Interviewer: The target is an Hpt domain protein from Comamonadaceae.

Its sequence is: MSQTPQPIYLSIERAMEFIGDANGVLSLLKTLQQTLSDDLPRLQELLDKGEVYAANRILHQLKGFTPVFCVDSLVELVVQVEGMSKHAEASELRTAYAQLSPQLEALRQEVLDHLSRHSAA

The starting nanobody, numbered sequentially along the chain, is: EVQVVESGGGLVQPGGSLRLSCAASGFDLGENDVFLAWYRQAPGNQHERVAIIIPLGYAYYRDSVKGRFTISRDNAKNTGYLQMNSLKSEDTAVYYCATGYLRYFDKGPESFYWGQGTQVTVSS

In silico complex, binder last:
């Protein structure tokens, strides 16, 4: 058996290259964890209601955060869906988001897992 | 085409202050997938990053300048700044502004847009 693979979506290496300080990375990850926990359910709710402009605002924030912490494949998908949200009808956007949503939820869990391993008790 | 131009360098005494400016054209510093950074190079040394600002105003600093330097940007003017307080002789260097897309950051400095540099000299 090979060793357990690295997180699929979270890249601590990328965050360290931007921030340059392990404590700074952990502090910002705590902020990211709270943001994802608040915004992912809200983003789904907005899309269910057809609130495209409000959904775009959340996707816009994710586009700003994900290049710091995430592997390229997730960053590219966030950019693609955010770009689509500027022009698409609600049903079309909801369909496109269905591909992105499981990856963002997985990212949220990976951030929680990382923080639990590095939290002082 | 993208241009980045620094200004505001000069000669200052220890303990003094300067504000460096970084004016961009052909590139929007206000996009939420863009970083702005300041690097410096003293004679005989390699470039070192002094400060970086990323979307939502998160800023990170080299330890030797924390508490003395503040990076910021004014998206309406498409201009970044480095406020440098309590200057020391060790801060003497050519200061360079750098910008680019966050997702290409780890491809290295060749992927950035660089200015020409502005000289800062801290001397009594």
């Amino acid at each position: 058996m090979s060793q357990t693979p690295q997180p699929i979506y979270l890249s601590i290496e990328r965050a360290m290259e931007f921030i340059g300080d392990a404590n700074g990375v952990l502090s910002l990850l705590k902020t990211l964890q709270q943001t994802l926990s608040d915004d992912l359910p809200r983003l789904q709710e907005l899309l269910d209601k057809g609130e495209v402009y409000a959904a775009n605002r959340i996707l816009h924030q994710l586009k700003g955060f994900t290049p710091v912490f995430c592997v390229d494949s997730l960053v590219e998908l966030v950019v693609q869906v955010e770009g689509m949200s500027k022009h698409a009808e609600a049903s079309e956007l909801r369909t496109a988001y269905a591909q992105l949503s499981p990856q963002l939820e997985a990212l949220r869990q990976e951030v929680l897992d990382h923080l639990s391993r590095h939290s002082a008790a | 085409e993208v241009q980045v131009v620094e200004s505001g360098g000069g000669l200052v005494q220890p303990g003094g202050s300067l504000r460096l400016s970084c004016a961009a054209s052909g590139f929007d510093l206000g996009e939420n997938d863009v970083f702005l950074a300041w690097y410096r190079q003293a004679p005989g040394n390699q470039h070192e990053r002094v400060a970086i600002i990323i979307p939502l105003g998160y800023a990170y600093y080299r330890d030797s300048v924390k508490g003395r330097f503040t990076i910021s940007r004014d998206n309406a003017k498409n201009t970044g700044y480095l406020q440098m307080n309590s200057l020391k002789s060790e801060d003497t260097a050519v200061y360079y502004c750098a910008t680019g897309y966050l997702r290409y950051f780890d491809k290295g400095p060749e992927s950035f847009y660089w200015g020409q540099g502005t000289q800062v000299t801290v001397s009594s």

Designer: All structures and binding outcomes here are computed estimates, not measurements.

Interviewer: What happens when the binder changes proline 55 to phenylalanine and tyrosine 58 to phenylalanine?

Designer: In CDR2, Pro55 grazes target Gly64, while Tyr58 rests on target Leu28 and Phe65. Predicted affinity rises sharply, and this variant becomes the parent sequence. Binder Phe55 covers target Gly64 and Phe65, and binder Phe58 stays on target Leu28. The new ring probably fills space beside the glycine, though neither substitution is tested alone.

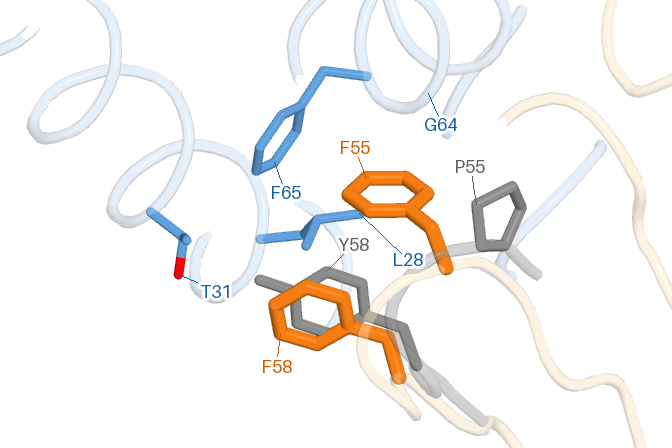
Proline 55 to phenylalanine and tyrosine 58 to phenylalanine, with old side chains gray, new ones orange, and target Leu28, Thr31, Gly64 and Phe65 blue. Only one of the repeated predictions is pictured each time, with dashes for its possible hydrogen bonds; only those that persist from model to model count as bonds in the text.

Interviewer: What about arginine 103 to lysine, in CDR3?

Designer: The arginine touches target Val75 and makes a backbone hydrogen bond to target Arg14. The variant scores below the parent sequence and is dropped. Lysine keeps the bond but leaves Val75, and binder Ile52 and Ile54 lose target Phe18. Positive charge alone seems insufficient.

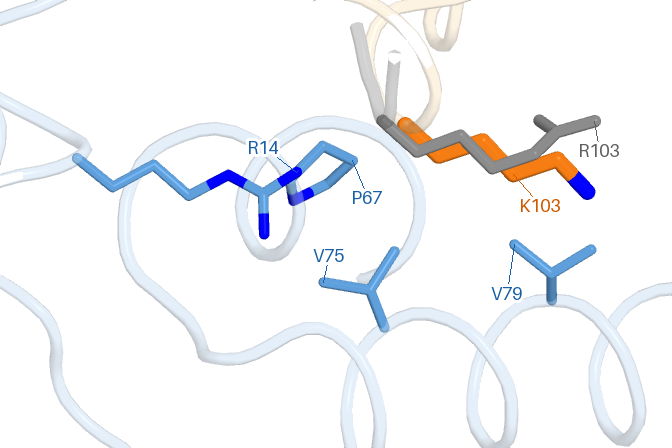
Arginine 103 to lysine, with target Arg14, Pro67, Val75 and Val79.

Interviewer: And phenylalanine 105 to methionine?

Designer: This CDR3 ring lies against target Phe18. Predicted affinity is essentially unchanged, so phenylalanine stays. Methionine reaches the same residue, suggesting that another sizeable hydrophobic side chain can serve.

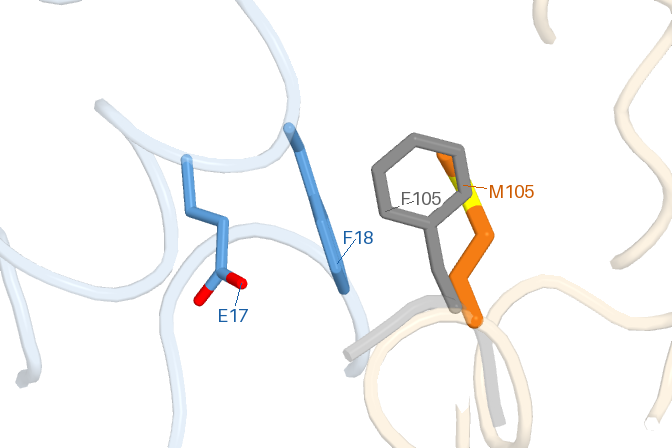
Phenylalanine 105 to methionine, with target Glu17 and Phe18.

Interviewer: How does lysine 107 to arginine fare?

Designer: The lysine, also in CDR3, only brushes target Asp72. The variant scores about level and is not kept. Arginine finds no lasting contact, so this position probably contributes little.

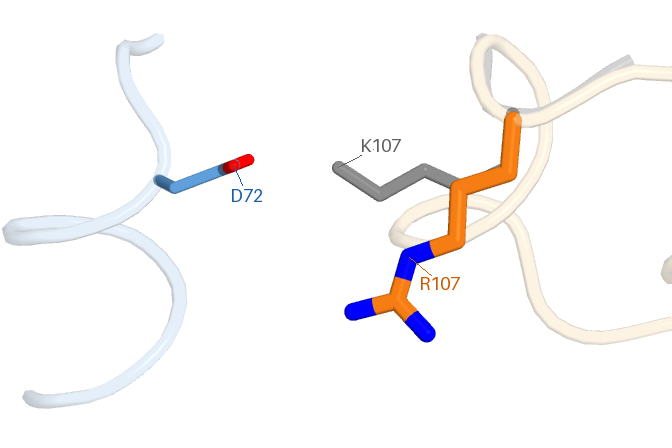
Lysine 107 to arginine, with target Asp72.

Interviewer: Take glutamate 31 to aspartate with aspartate 106 to proline.

Designer: Glu31 in CDR1 forms a salt bridge with target Lys63. Asp106 in CDR3 forms one with target Arg14, but sits near the target's negative Glu17. The calculation has no clear preference, and the parent sequence stands. Both bridges go, but proline rests against Arg14 and binder Asp33 pairs with Lys63. Together with less repulsion from Glu17, that may offset the losses.

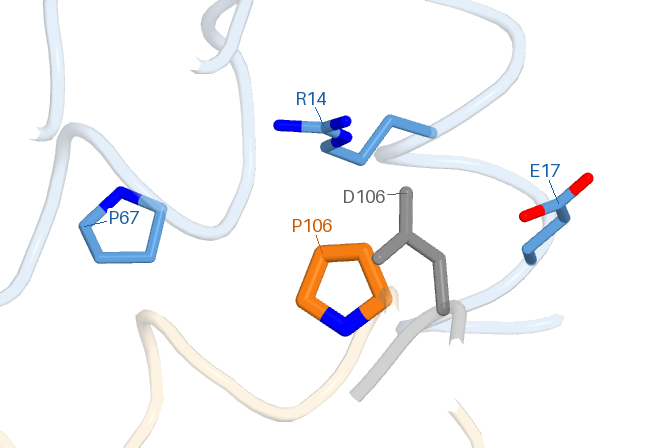
Aspartate 106 to proline, with target Arg14, Glu17 and Pro67.

Interviewer: What of asparagine 32 to tryptophan, phenylalanine 58 to leucine and phenylalanine 105 to glutamate?

Designer: Asn32 in CDR1 hydrogen-bonds to the backbone of target His60, and the two rings meet target Leu28 and Phe18, respectively. The calculation strongly disfavors this variant, which is discarded. It cannot be placed reliably on the target. A charge beside Phe18 or bulk beside His60 could be responsible.

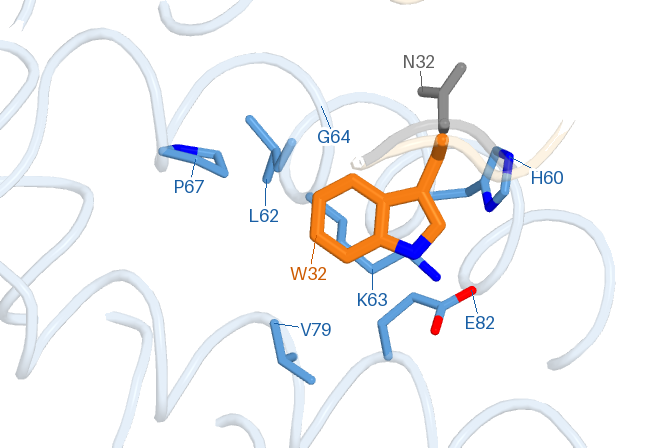
Asparagine 32 to tryptophan, laid onto the parent sequence's pose, with target His60, Lys63 and Gly64.

Interviewer: And asparagine 32 to threonine, isoleucine 54 to asparagine and phenylalanine 55 to lysine?

Designer: Binder Asn32 contacts target His60. In CDR2, Ile54 meets target Phe18, and Phe55 covers target Gly64 and Phe65. Predicted affinity falls steeply, so none is kept. The bound arrangement is uncertain, but polar groups probably suit this hydrophobic surface poorly, since burying them costs their contact with water.

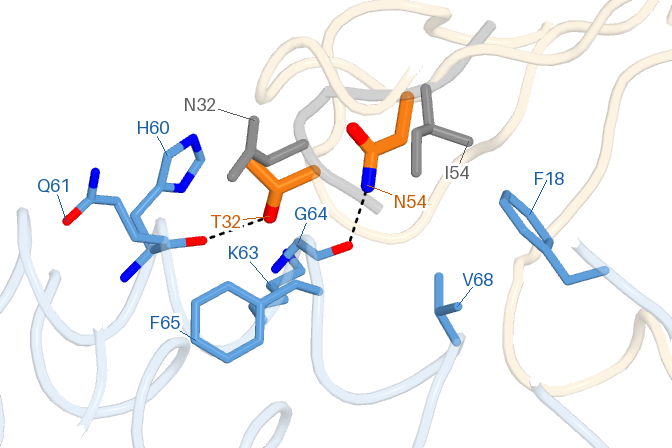
Asparagine 32 to threonine and isoleucine 54 to asparagine, with target Phe18, His60, Gly64 and Phe65.

Interviewer: What does isoleucine 54 to valine do alone?

Designer: The isoleucine leans on target Phe18. This variant scores far below the parent sequence and is set aside. Valine, one carbon smaller, has no stable target contact. Binder Tyr60 also loses Phe18, and binder Arg103 loses target Arg14 and Val75. Reach appears to matter here as well as hydrophobicity.

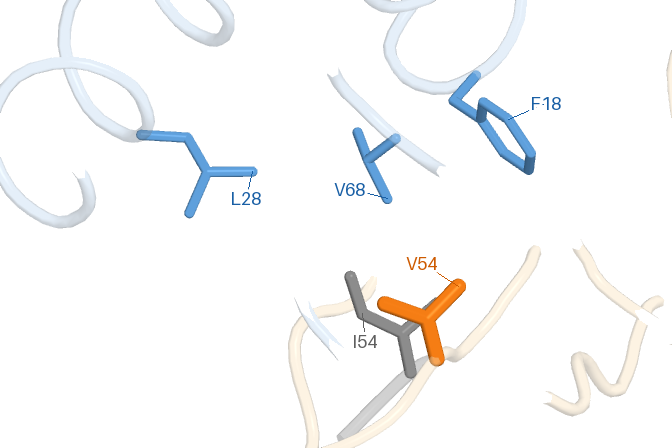
Isoleucine 54 to valine, with target Phe18, Leu28 and Val68.

Interviewer: How about arginine 103 to tyrosine?

Designer: The arginine contacts target Arg14 and Val75. Predicted affinity falls, so arginine remains. Tyrosine spreads over target Val75, Glu76 and Val79, while the backbone bond to Arg14 and binder Glu31's salt bridge disappear. Both also vanish without penalty in the variant with proline at 106, so the contacts leave this result unexplained.

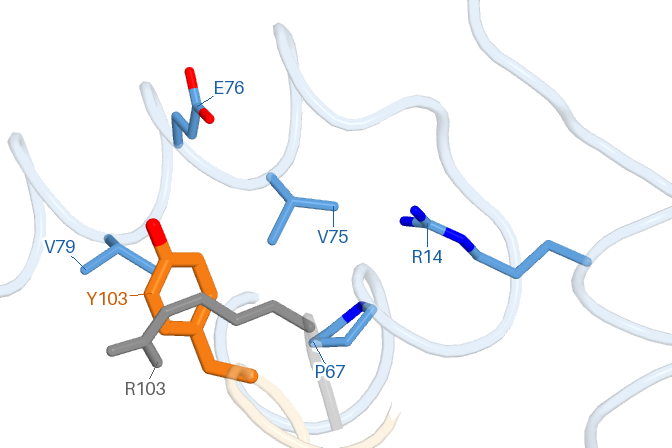
Arginine 103 to tyrosine, with target Arg14, Val75, Glu76 and Val79.

Interviewer: Consider phenylalanine 55 to tryptophan, leucine 102 to histidine and phenylalanine 105 to asparagine.

Designer: Binder Phe55 sits on target Gly64 and Phe65. In CDR3, Leu102 and Phe105 share target Phe18, and the leucine also touches target Pro67. The combination is heavily disfavored by the calculation and goes no further. No dependable pose emerges. Making two partners of Phe18 more polar is a plausible cause, though the larger tryptophan may contribute.

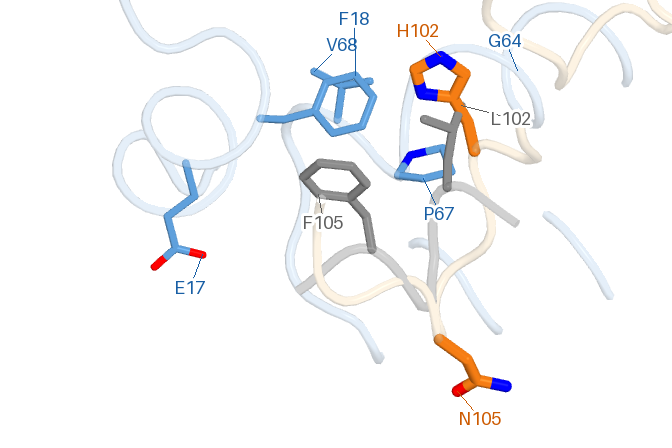
Leucine 102 to histidine and phenylalanine 105 to asparagine, with target Phe18, Gly64 and Pro67.

Interviewer: What about aspartate 33 to leucine, isoleucine 52 to leucine and leucine 102 to phenylalanine?

Designer: Asp33 in CDR1 lies against target Lys63. Ile52 in CDR2 meets target Phe18, and binder Leu102 meets target Phe18 and Pro67. The variant scores far below the parent sequence, which is retained. Its placement is too uncertain to read contacts from. All the new side chains are hydrophobic, so shape or the lost negative charge may be at fault.

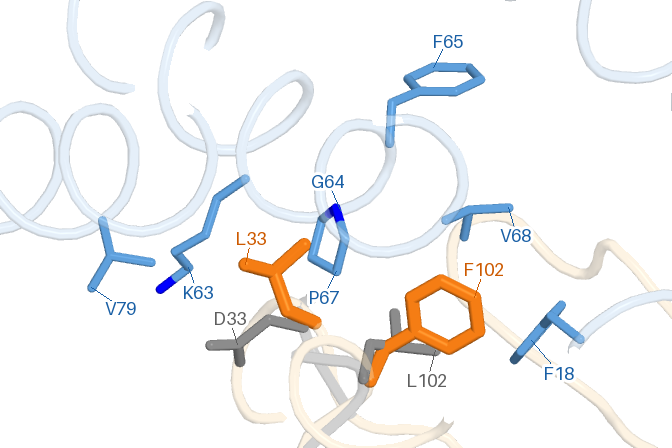
Leucine 102 to phenylalanine and aspartate 33 to leucine, laid onto the parent sequence's pose, with target Phe18, Lys63 and Pro67.

Interviewer: And aspartate 106 to arginine?

Designer: The aspartate pairs with target Arg14 while lying close to target Glu17. Predicted affinity rises, making this the new parent sequence. Arginine forms a salt bridge with Glu17 and lies along Arg14 despite their shared charge. That pairing and packing apparently outweigh both the repulsion and the contacts lost by binder Tyr60 and Arg103.

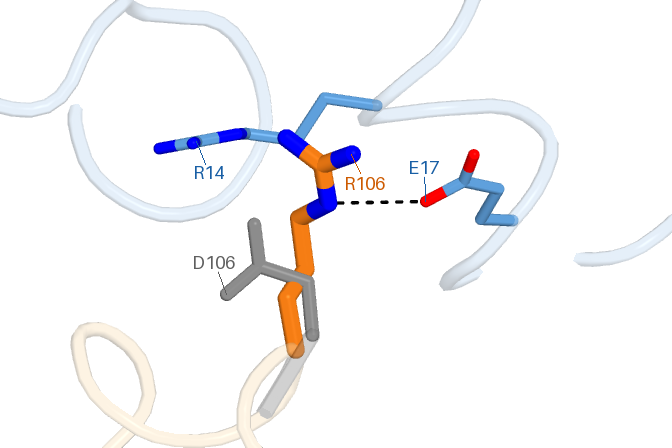
Aspartate 106 to arginine, with target Arg14 and Glu17.

Interviewer: How do glutamate 31 to arginine and isoleucine 52 to leucine fare?

Designer: Binder Glu31 now just skims target His60, and binder Ile52 touches target Phe18. The calculation disfavors the pair, so neither carries forward. The arginine sits near the target's positive Lys63, and the leucine hardly reaches Phe18. Either repulsion or looser packing could account for the drop.

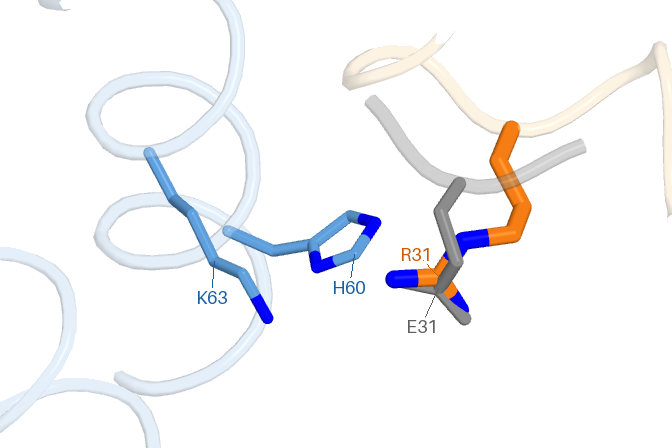
Glutamate 31 to arginine, with target His60 and Lys63.

Interviewer: Take leucine 102 to tyrosine with phenylalanine 105 to valine.

Designer: Both old residues contact target Phe18, with the leucine also on target Pro67. Predicted affinity falls a long way, and the parent sequence holds. Those contacts persist and tyrosine adds target Gly64 and Val68, but binder Arg106 loses its bridge to target Glu17. The altered sizes may shift CDR3, giving more contacts but a poorer fit.

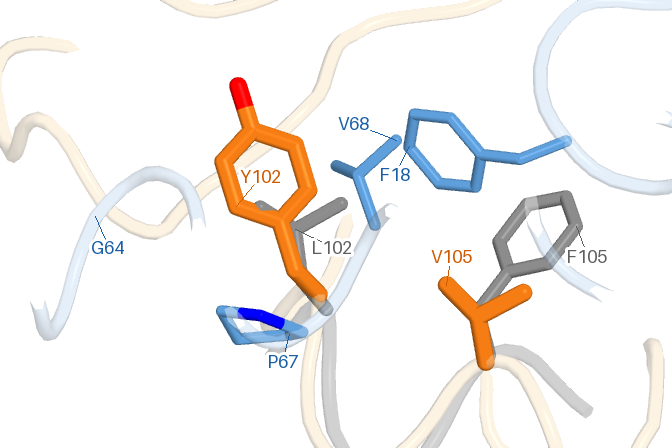
Leucine 102 to tyrosine and phenylalanine 105 to valine, with target Phe18, Gly64, Pro67 and Val68.

Interviewer: What of glutamate 31 to glycine and arginine 106 to glycine?

Designer: The glutamate grazes target His60, while the arginine engages target Arg14 and Glu17. This variant scores far below the parent sequence and is dropped. Neither glycine holds a target contact, and binder Ile54 comes off target Phe18. Losing the arginine's interactions probably hurts, as may the added loop flexibility.

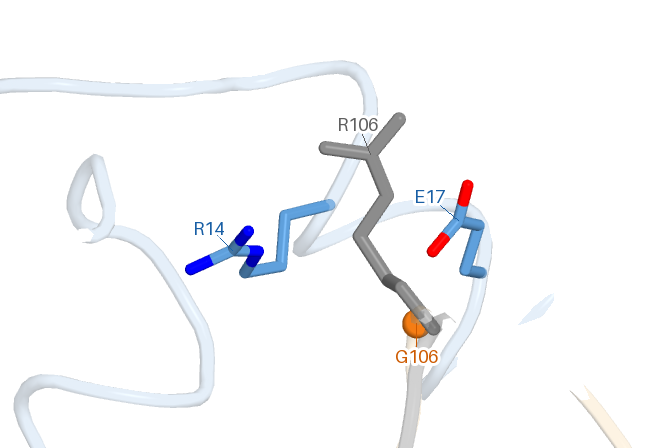
Arginine 106 to glycine, with target Arg14 and Glu17.

Interviewer: And glycine 30 to serine, glutamate 31 to aspartate and phenylalanine 105 to tyrosine?

Designer: In CDR1, Gly30 has no regular target partner and Glu31 brushes target His60. Binder Phe105 rests on target Phe18. The calculation favors this variant, which becomes the parent sequence. Serine stays free, aspartate hydrogen-bonds to His60, and tyrosine keeps Phe18. Binder Leu102 and Arg103 gain target Gly64 and Val79, respectively, though the arginine also nears the target's positive Lys63. The new bond and packing may help, but no single substitution can be credited.

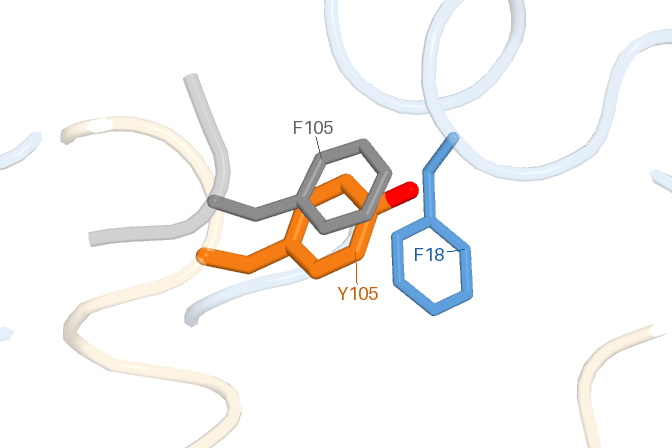
Phenylalanine 105 to tyrosine, with target Phe18.

Interviewer: Which design is best overall?

Designer: That last variant, which scores far above the start and has a confidently predicted interface. It carries Ser30, Asp31, Phe55, Phe58, Tyr105 and Arg106.

Its sequence is: EVQVVESGGGLVQPGGSLRLSCAASGFDLSDNDVFLAWYRQAPGNQHERVAIIIFLGFAYYRDSVKGRFTISRDNAKNTGYLQMNSLKSEDTAVYYCATGYLRYYRKGPESFYWGQGTQVTVSS

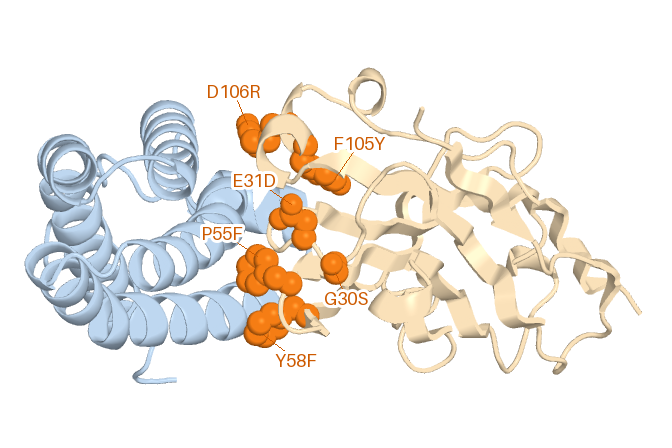
The whole final complex, target pale blue and binder pale orange, with side chains that differ from the start as orange spheres.

Interviewer: What does this target want from a binder?

Designer: The predictions favor a fitted hydrophobic cluster around target Phe18, built from binder Ile52, Ile54, Leu102 and a large side chain such as tyrosine at 105. They also favor the binder's pair of phenylalanines, with 55 over target Gly64 and Phe65, and 58 against target Leu28 and Thr31.

Around that core, the preferred design pairs binder Arg106 with target Glu17, binder Asp31 and Asn32 with target His60, and binder Asp33 with target Lys63. At binder position 103, arginine scores above lysine and tyrosine.

The predictions argue against shortening binder Ile54. Less certainly, because these substitutions come in combinations, they also disfavor replacing the hydrophobic contacts with small polar or charged residues, and placing a ring at binder position 102, arginine at 31 or glycine at 106.